The target is the endoribonuclease GhoS from Salmonella enterica.

Target sequence: MNINTYIITFNDISNLPVKTAVLDAVLLPEGFSKIIADSYGIPRQLPLGSYAVINTMSKSGTERMIKFVCSKNLSIEPEFKTTLRDDYIF

Starting nanobody, numbered sequentially rather than by an antibody scheme: QVQLQESGGGLVQAGGSLRLSCAASRSISSFNSMNWYRQPPGMQRELVATIPSYGITDYADSVKGRFTISRDRARNTVYLQMNSLKPEDTGVYYCNAARFNAAGGRTYEYWGQGTQVTVSS

Modelled complex:
């Protein structure tokens, strides 16, 4: 268990019951970012519906956090993928 | 600068309990997470429990169900309740506060001096 950087990609974002601007308003204050430094330290803009987070949580813990934030603030249970930054293809 | 002070360590028999405390010199709400690490004798320091600002906790597999991290924001204090202690839980326990910068890919960490926990068999 370490400090990790995860990339969260929400599936089928055009069919989400909320607009991406609403998702931004909920996730960005919780420490998510639409820009993340790659493994070489270069800032990379993530595609629409993808967010980065640096945290001290496991992958499963991070997924619980995302479900909690989405359920609490938006009353939704979205589908998403969680990828370690080092495994993410920019 | 941030100062973190651990207390509550000591010697305990296997199966016993201890509660560690970490007092912070600044509001613990200003960090992205508050954490407990431990360093067993002759081993690398490992993260055992984390409480991020949004409150969803996580634990190392070796301590799940036995350890509980909590916080008191009014007292700027983080706790680690350790139950059903085993000899392998022996080590120096460190409080840690972390801030993260995703765009810059940077982490900022602050450490306490540590408190010794010894679990006798």

Every structure and every effect on binding described here is a computational prediction, not a measurement.

Introducing T to L at position 50 into the binder sharply lowers its predicted affinity relative to the starting design, the first incumbent. In CDR2, T50 lies against the target's M1 and T56 and hydrogen-bonds to the latter. Leucine is larger and has no hydroxyl, and the mutant cannot be placed reliably on the target, suggesting that this site needs a small polar side chain.

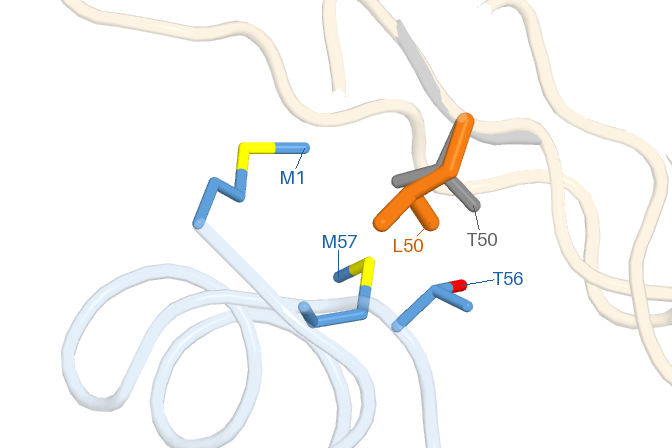
T to L at position 50, overlaid on the earlier pose, with the old side chain gray, the new one orange and target M1, T56 and M57 blue. Each close-up shows one of several predicted models, with close polar atoms joined by dashes; only those that persist from model to model count as bonds in the text.

For the mutant with F to I at position 100, we would expect binding to be far weaker than the incumbent's. The CDR3 residue F100 rests on the target's I3, I54 and N55, whereas the mutant has no dependable binding mode. Isoleucine is also hydrophobic, so the shape and reach of the ring probably matter.

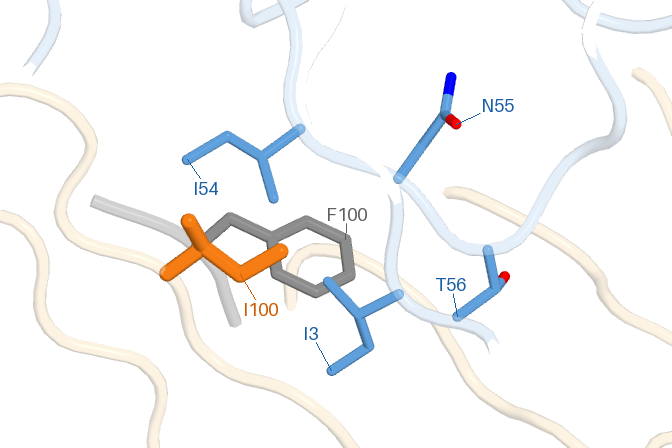
F to I at position 100, beside target I3, I54, N55 and T56.

Following I to V at position 56, the complex shows essentially unchanged predicted binding, and the incumbent stays. In CDR2, I56 contacts the target's M57 and F68; valine keeps F68 and exchanges M57 for M65. This hydrophobic patch seems to tolerate a slightly shorter side chain.

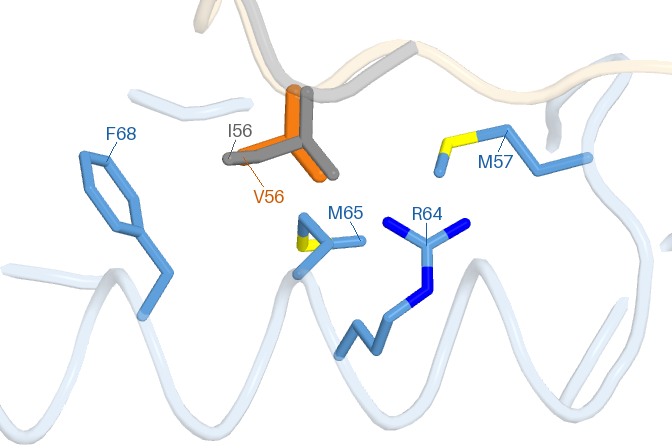
I to V at position 56, among target M57, R64, M65 and F68.

Upon substitution of Y to E at position 54, the complex is predicted to form about as readily, and the change is not kept. Glutamate retains this CDR2 residue's contact with the target's M65, which the binder's I56 now also reaches, but brings a negative charge near the target's E30. The added packing may offset that repulsion.

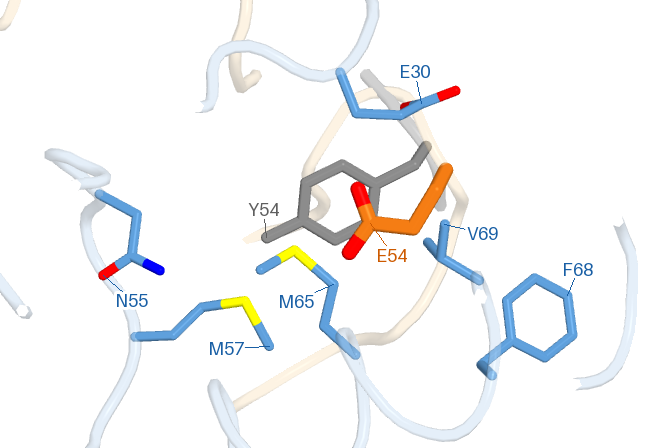
Y to E at position 54, with target residues including E30, M65 and F68.

Carrying Y to R at position 54, I to V at position 56 and G to I at position 105, the binder is predicted to bind far worse than the incumbent. The first two positions normally meet the target's M65, M57 and F68, while G105 in CDR3 only grazes its A37. No credible complex emerges. Valine was tolerated alone, which casts suspicion on the other substitutions or their combination.

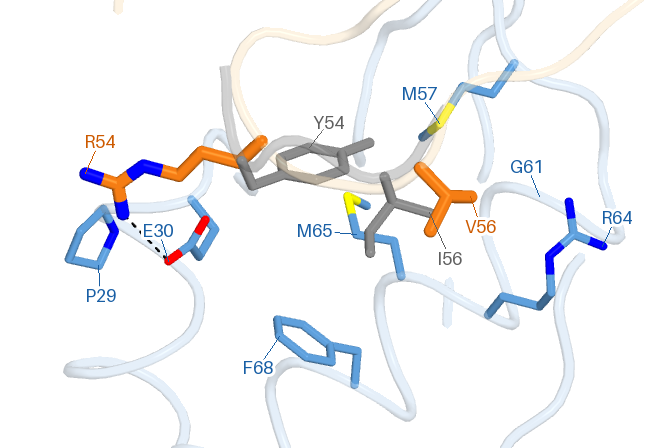
Y to R at position 54 and I to V at position 56, near target E30, M57, M65 and F68.

Introducing I to V at position 56, F to S at position 100 and A to V at position 103 greatly lowers predicted affinity. Serine removes the ring that covers the target's I3 and I54, and valine enlarges a CDR3 residue that lies against the target's I35. The mutant's placement is uncertain. Loss of the ring is a plausible cause, though it is not isolated here.

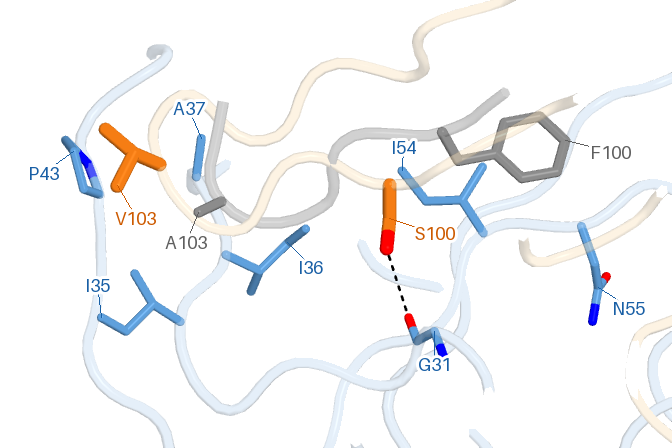
F to S at position 100 and A to V at position 103, near target I35, A37, I54 and N55.

For the mutant with S to K at position 53, T to I at position 107 and E to Q at position 109, we would expect stronger binding, and it becomes the incumbent. In CDR3, T107 only brushes the target's I3 and I54, whereas isoleucine settles against both, as suits a nonpolar surface. Q109 keeps the glutamate's contact with target I3 without its charge. Position 53 in CDR2 has no lasting contact before or after, and the binder's N35 loses its packing against target T56. The new hydrophobic contact is an attractive explanation, but the three substitutions cannot be credited separately.

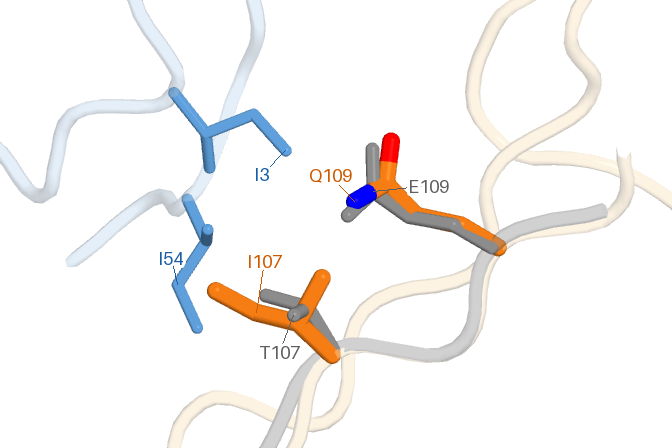
T to I at position 107 and E to Q at position 109, beside target I3 and I54.

Following Y to F at position 59, predicted binding is much the same, and the incumbent stands. Either ring only skims the target's M1, so the hydroxyl appears dispensable. The binder's N35 regains its packing against target T56, without evident benefit.

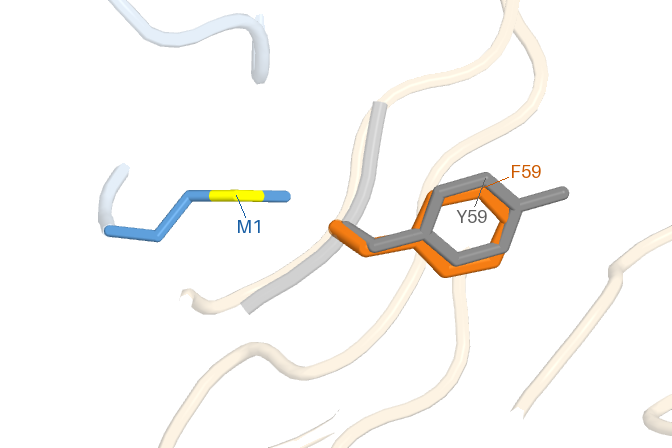
Y to F at position 59, beside target M1.

Upon substitution of T to S at position 57, the complex is predicted to form far less readily. The backbone of T57 hydrogen-bonds to the target's R64, and the serine mutant loses this bond. The binder's T50, Y54 and I56 also lose contact with the target's M1, M65 and M57, respectively. Since serine has the same backbone atoms, threonine's branched side chain may be what holds this stretch of CDR2 in shape.

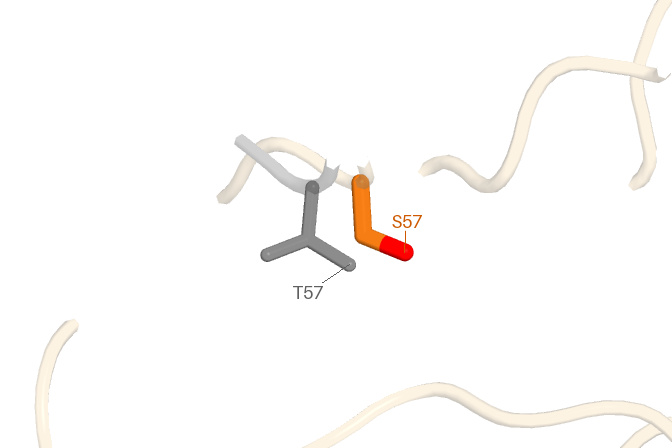
T to S at position 57, with no target residue near enough to be drawn.

Carrying Y to R at position 54, D to G at position 58 and F to R at position 100, the binder is expected to bind far worse. In the incumbent, Y54 touches the target's E30 and M65 and hydrogen-bonds to the backbone of E30. The binder's D58 forms a salt bridge with target R64 and hydrogen-bonds to target S58. Glycine can make neither side-chain interaction, and arginine at 100 brings charge to a largely nonpolar patch. No reliable complex is found, and the blame cannot be apportioned.

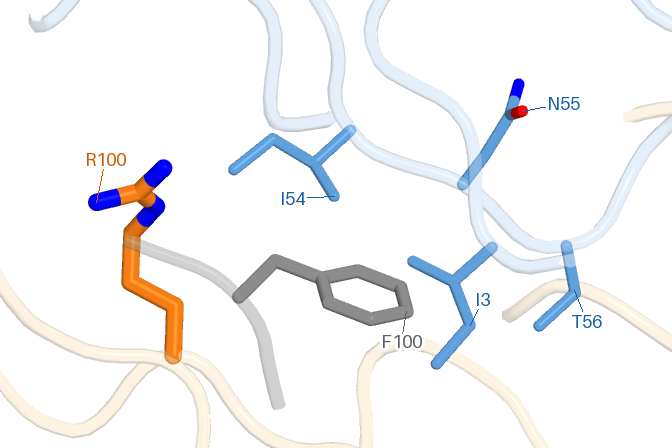
F to R at position 100, overlaid on the earlier pose, beside target I3, I54, N55 and T56.

Introducing A to G at position 103 lowers predicted affinity. Alanine sits against the target's I35, while glycine makes only glancing contacts there and nearby, and the backbone hydrogen bond between binder A102 and target A37 disappears. The binder's Y54 gains a hydrogen bond to target E30 and contact with F68, apparently too little to compensate for lost packing and a probably looser CDR3.

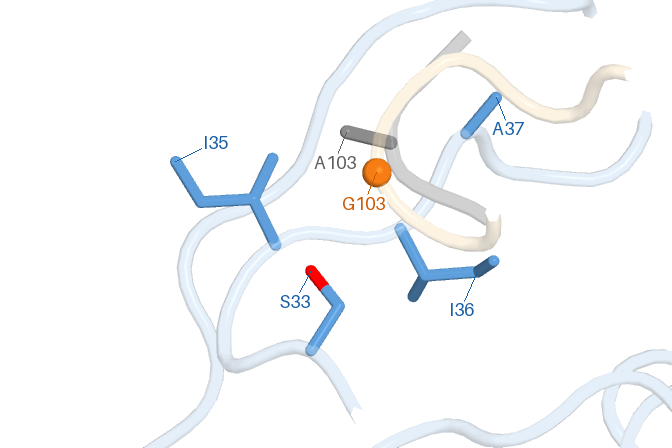
A to G at position 103, beside target S33, I35, I36 and A37.

For the mutant with Y to K at position 54, F to W at position 100 and G to V at position 105, we would expect much weaker binding. Lysine stays by the target's E30 and hydrogen-bonds to the backbone of P29, but gives up M65. Tryptophan keeps the phenylalanine's partners, and valine, like glycine, hardly meets target A37. Although binder A103 gains a backbone hydrogen bond to A37, the framework residue L47 leaves the target's M1 and T56, and binder T50 leaves M1. The binder seems to have shifted, with no single substitution demonstrably responsible.

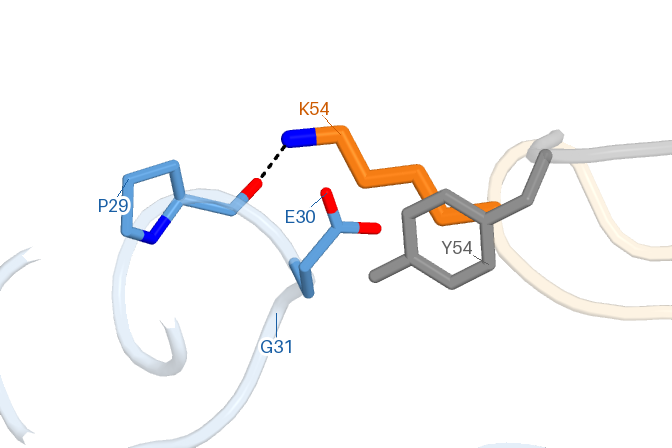
Y to K at position 54, with the old binder overlaid on the new pose, near target P29, E30 and G31.

Following F to Y at position 100, the complex shows impaired predicted binding. Tyrosine touches the same target residues, I3, I54 and N55, so the contacts do not explain the decline. Its hydroxyl may be costly to bury.

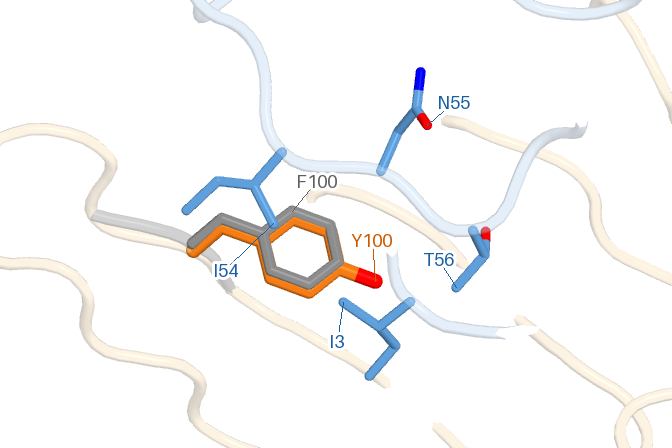
F to Y at position 100, beside target I3, I54, N55 and T56.

Upon substitution of P to N at position 52, the complex is predicted to form more readily, and this mutant takes over as incumbent. Both residues contact the target's M57, and the differences lie elsewhere. The binder's K53 now forms a salt bridge with target E30, while its Y54 gains a hydrogen bond to E30 and reaches F68. Removing proline's backbone constraint may let CDR2 fit more closely. This evidently outweighs the contacts lost by binder T50 with target M1, A103 with target I35, and A102 with the backbone of target A37.

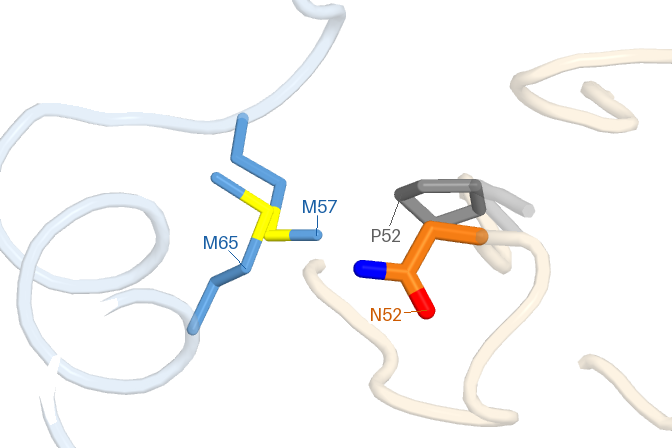
P to N at position 52, near target M57 and M65.

Carrying Y to T at position 59, the binder is predicted to bind like the incumbent, which is retained. Threonine is as marginal a neighbor of the target's M1 as tyrosine was, suggesting that the ring too is dispensable.

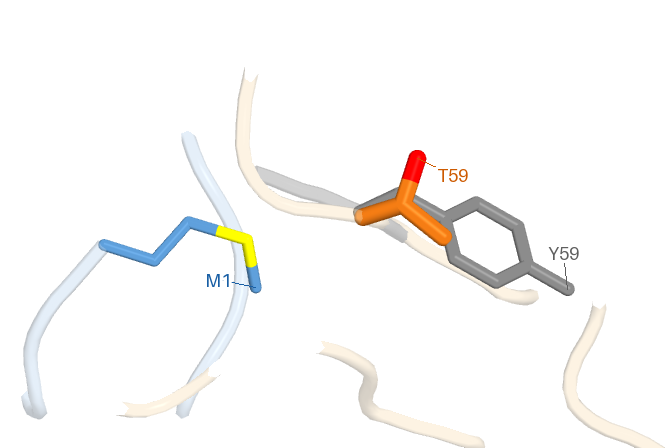
Y to T at position 59, beside target M1.

Introducing G to D at position 105 raises predicted affinity, and the substitution is carried forward. Glycine only grazes the target's I54, whereas aspartate forms a salt bridge with its R85. With no other contact changing, this charge pair is the likely source of the gain.

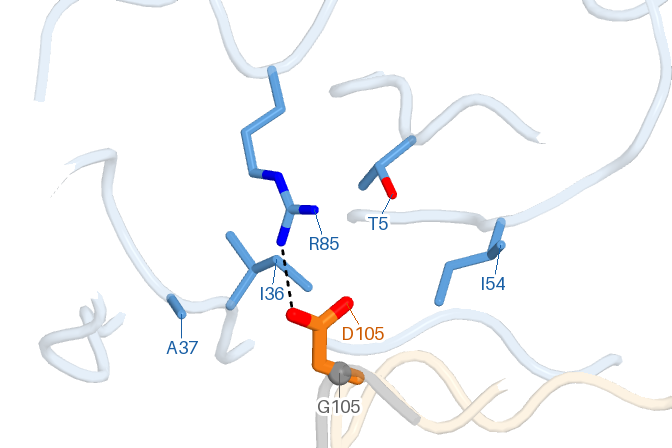
G to D at position 105, with target residues including A37, I54 and R85.

For the mutant with A to I at position 98, we would expect far weaker binding than the incumbent's. A98 in CDR3 has no persistent target contact. Isoleucine reaches the target's I3, and binder N52 picks up target M57, a contact that has lapsed in the incumbent. However, F100 loses the target's I3 and N55, and S33 in the binder's CDR1 loses its hydrogen bond to target T56. The added bulk probably displaces more valuable interactions.

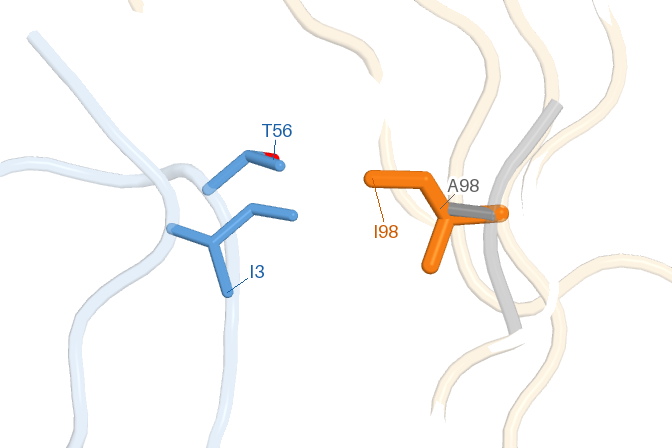
A to I at position 98, near target I3 and T56.

Following N to G at position 32, predicted binding is about the same, and the incumbent remains. Neither residue at this CDR1 position engages the target consistently, which fits the lack of effect.

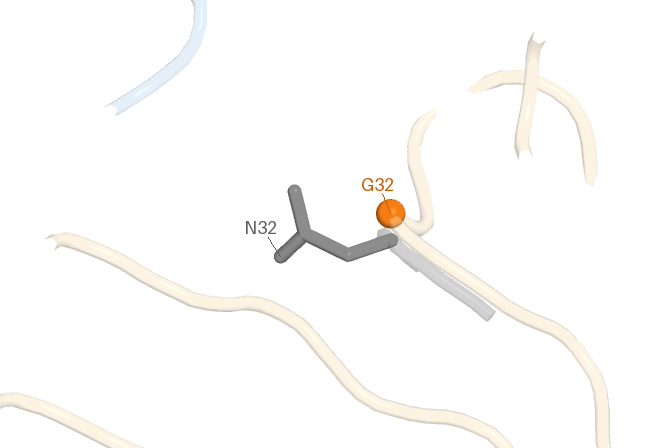
N to G at position 32, with no target residue close enough to appear.

Upon substitution of I to L at position 56, A to I at position 98 and Y to R at position 108, the complex is predicted to form much less readily. Leucine keeps the target's M65 and F68 but loses R64, I98 again meets target I3, and CDR3 position 108 stays off the interface. The binder's L47 and F100 lose target T56, and its A102 loses target I54. Isoleucine at 98 was very damaging alone and could suffice to explain the result.

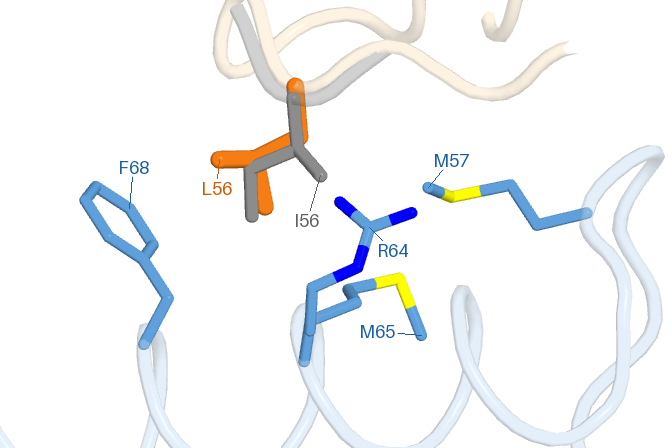
I to L at position 56, among target M57, R64, M65 and F68.

The best design overall combines P to N at position 52, S to K at 53, G to D at 105, T to I at 107 and E to Q at 109. Its interface is modelled with confidence, and it is predicted to bind far better than the starting nanobody.

Final sequence: QVQLQESGGGLVQAGGSLRLSCAASRSISSFNSMNWYRQPPGMQRELVATINKYGITDYADSVKGRFTISRDRARNTVYLQMNSLKPEDTGVYYCNAARFNAAGDRIYQYWGQGTQVTVSS

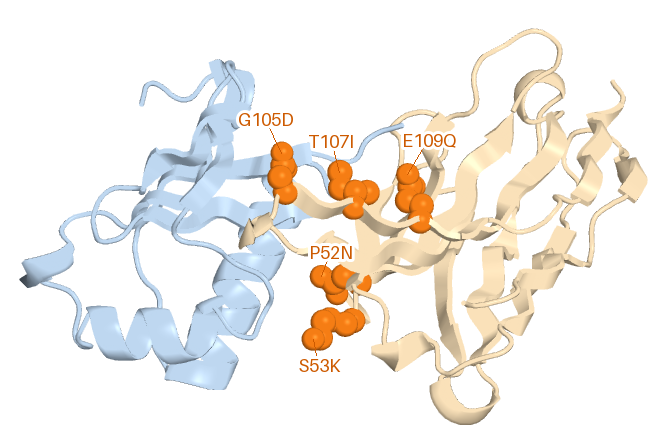
The final complex, with the target pale blue, the binder pale orange and the side chains that differ from the start as orange spheres.

Against GhoS, the predictions favor a binder that covers two hydrophobic patches and pairs the charges around them. The target's I3 and I54 are best served by phenylalanine at binder position 100, accompanied by A102, I107 and Q109. The helix bearing the target's M65 and F68 receives Y54 and a branched aliphatic residue, isoleucine or valine, at 56. The target's T56 takes hydrogen bonds from the binder's small polar S33, N35 and T50. Acidic residues at binder positions 58 and 105 meet the target's R64 and R85, and lysine at 53 meets its E30 once asparagine replaces proline at 52.

The predictions also favor keeping threonine at binder position 57 and alanine at 98 and 103, while positions 32 and 59 tolerate the changes tried. They disfavor added bulk at 50 or 98 and even conservative replacements at 57 or 100. Basic residues at 54 appear only in poorly performing combinations, so their own effect remains unresolved.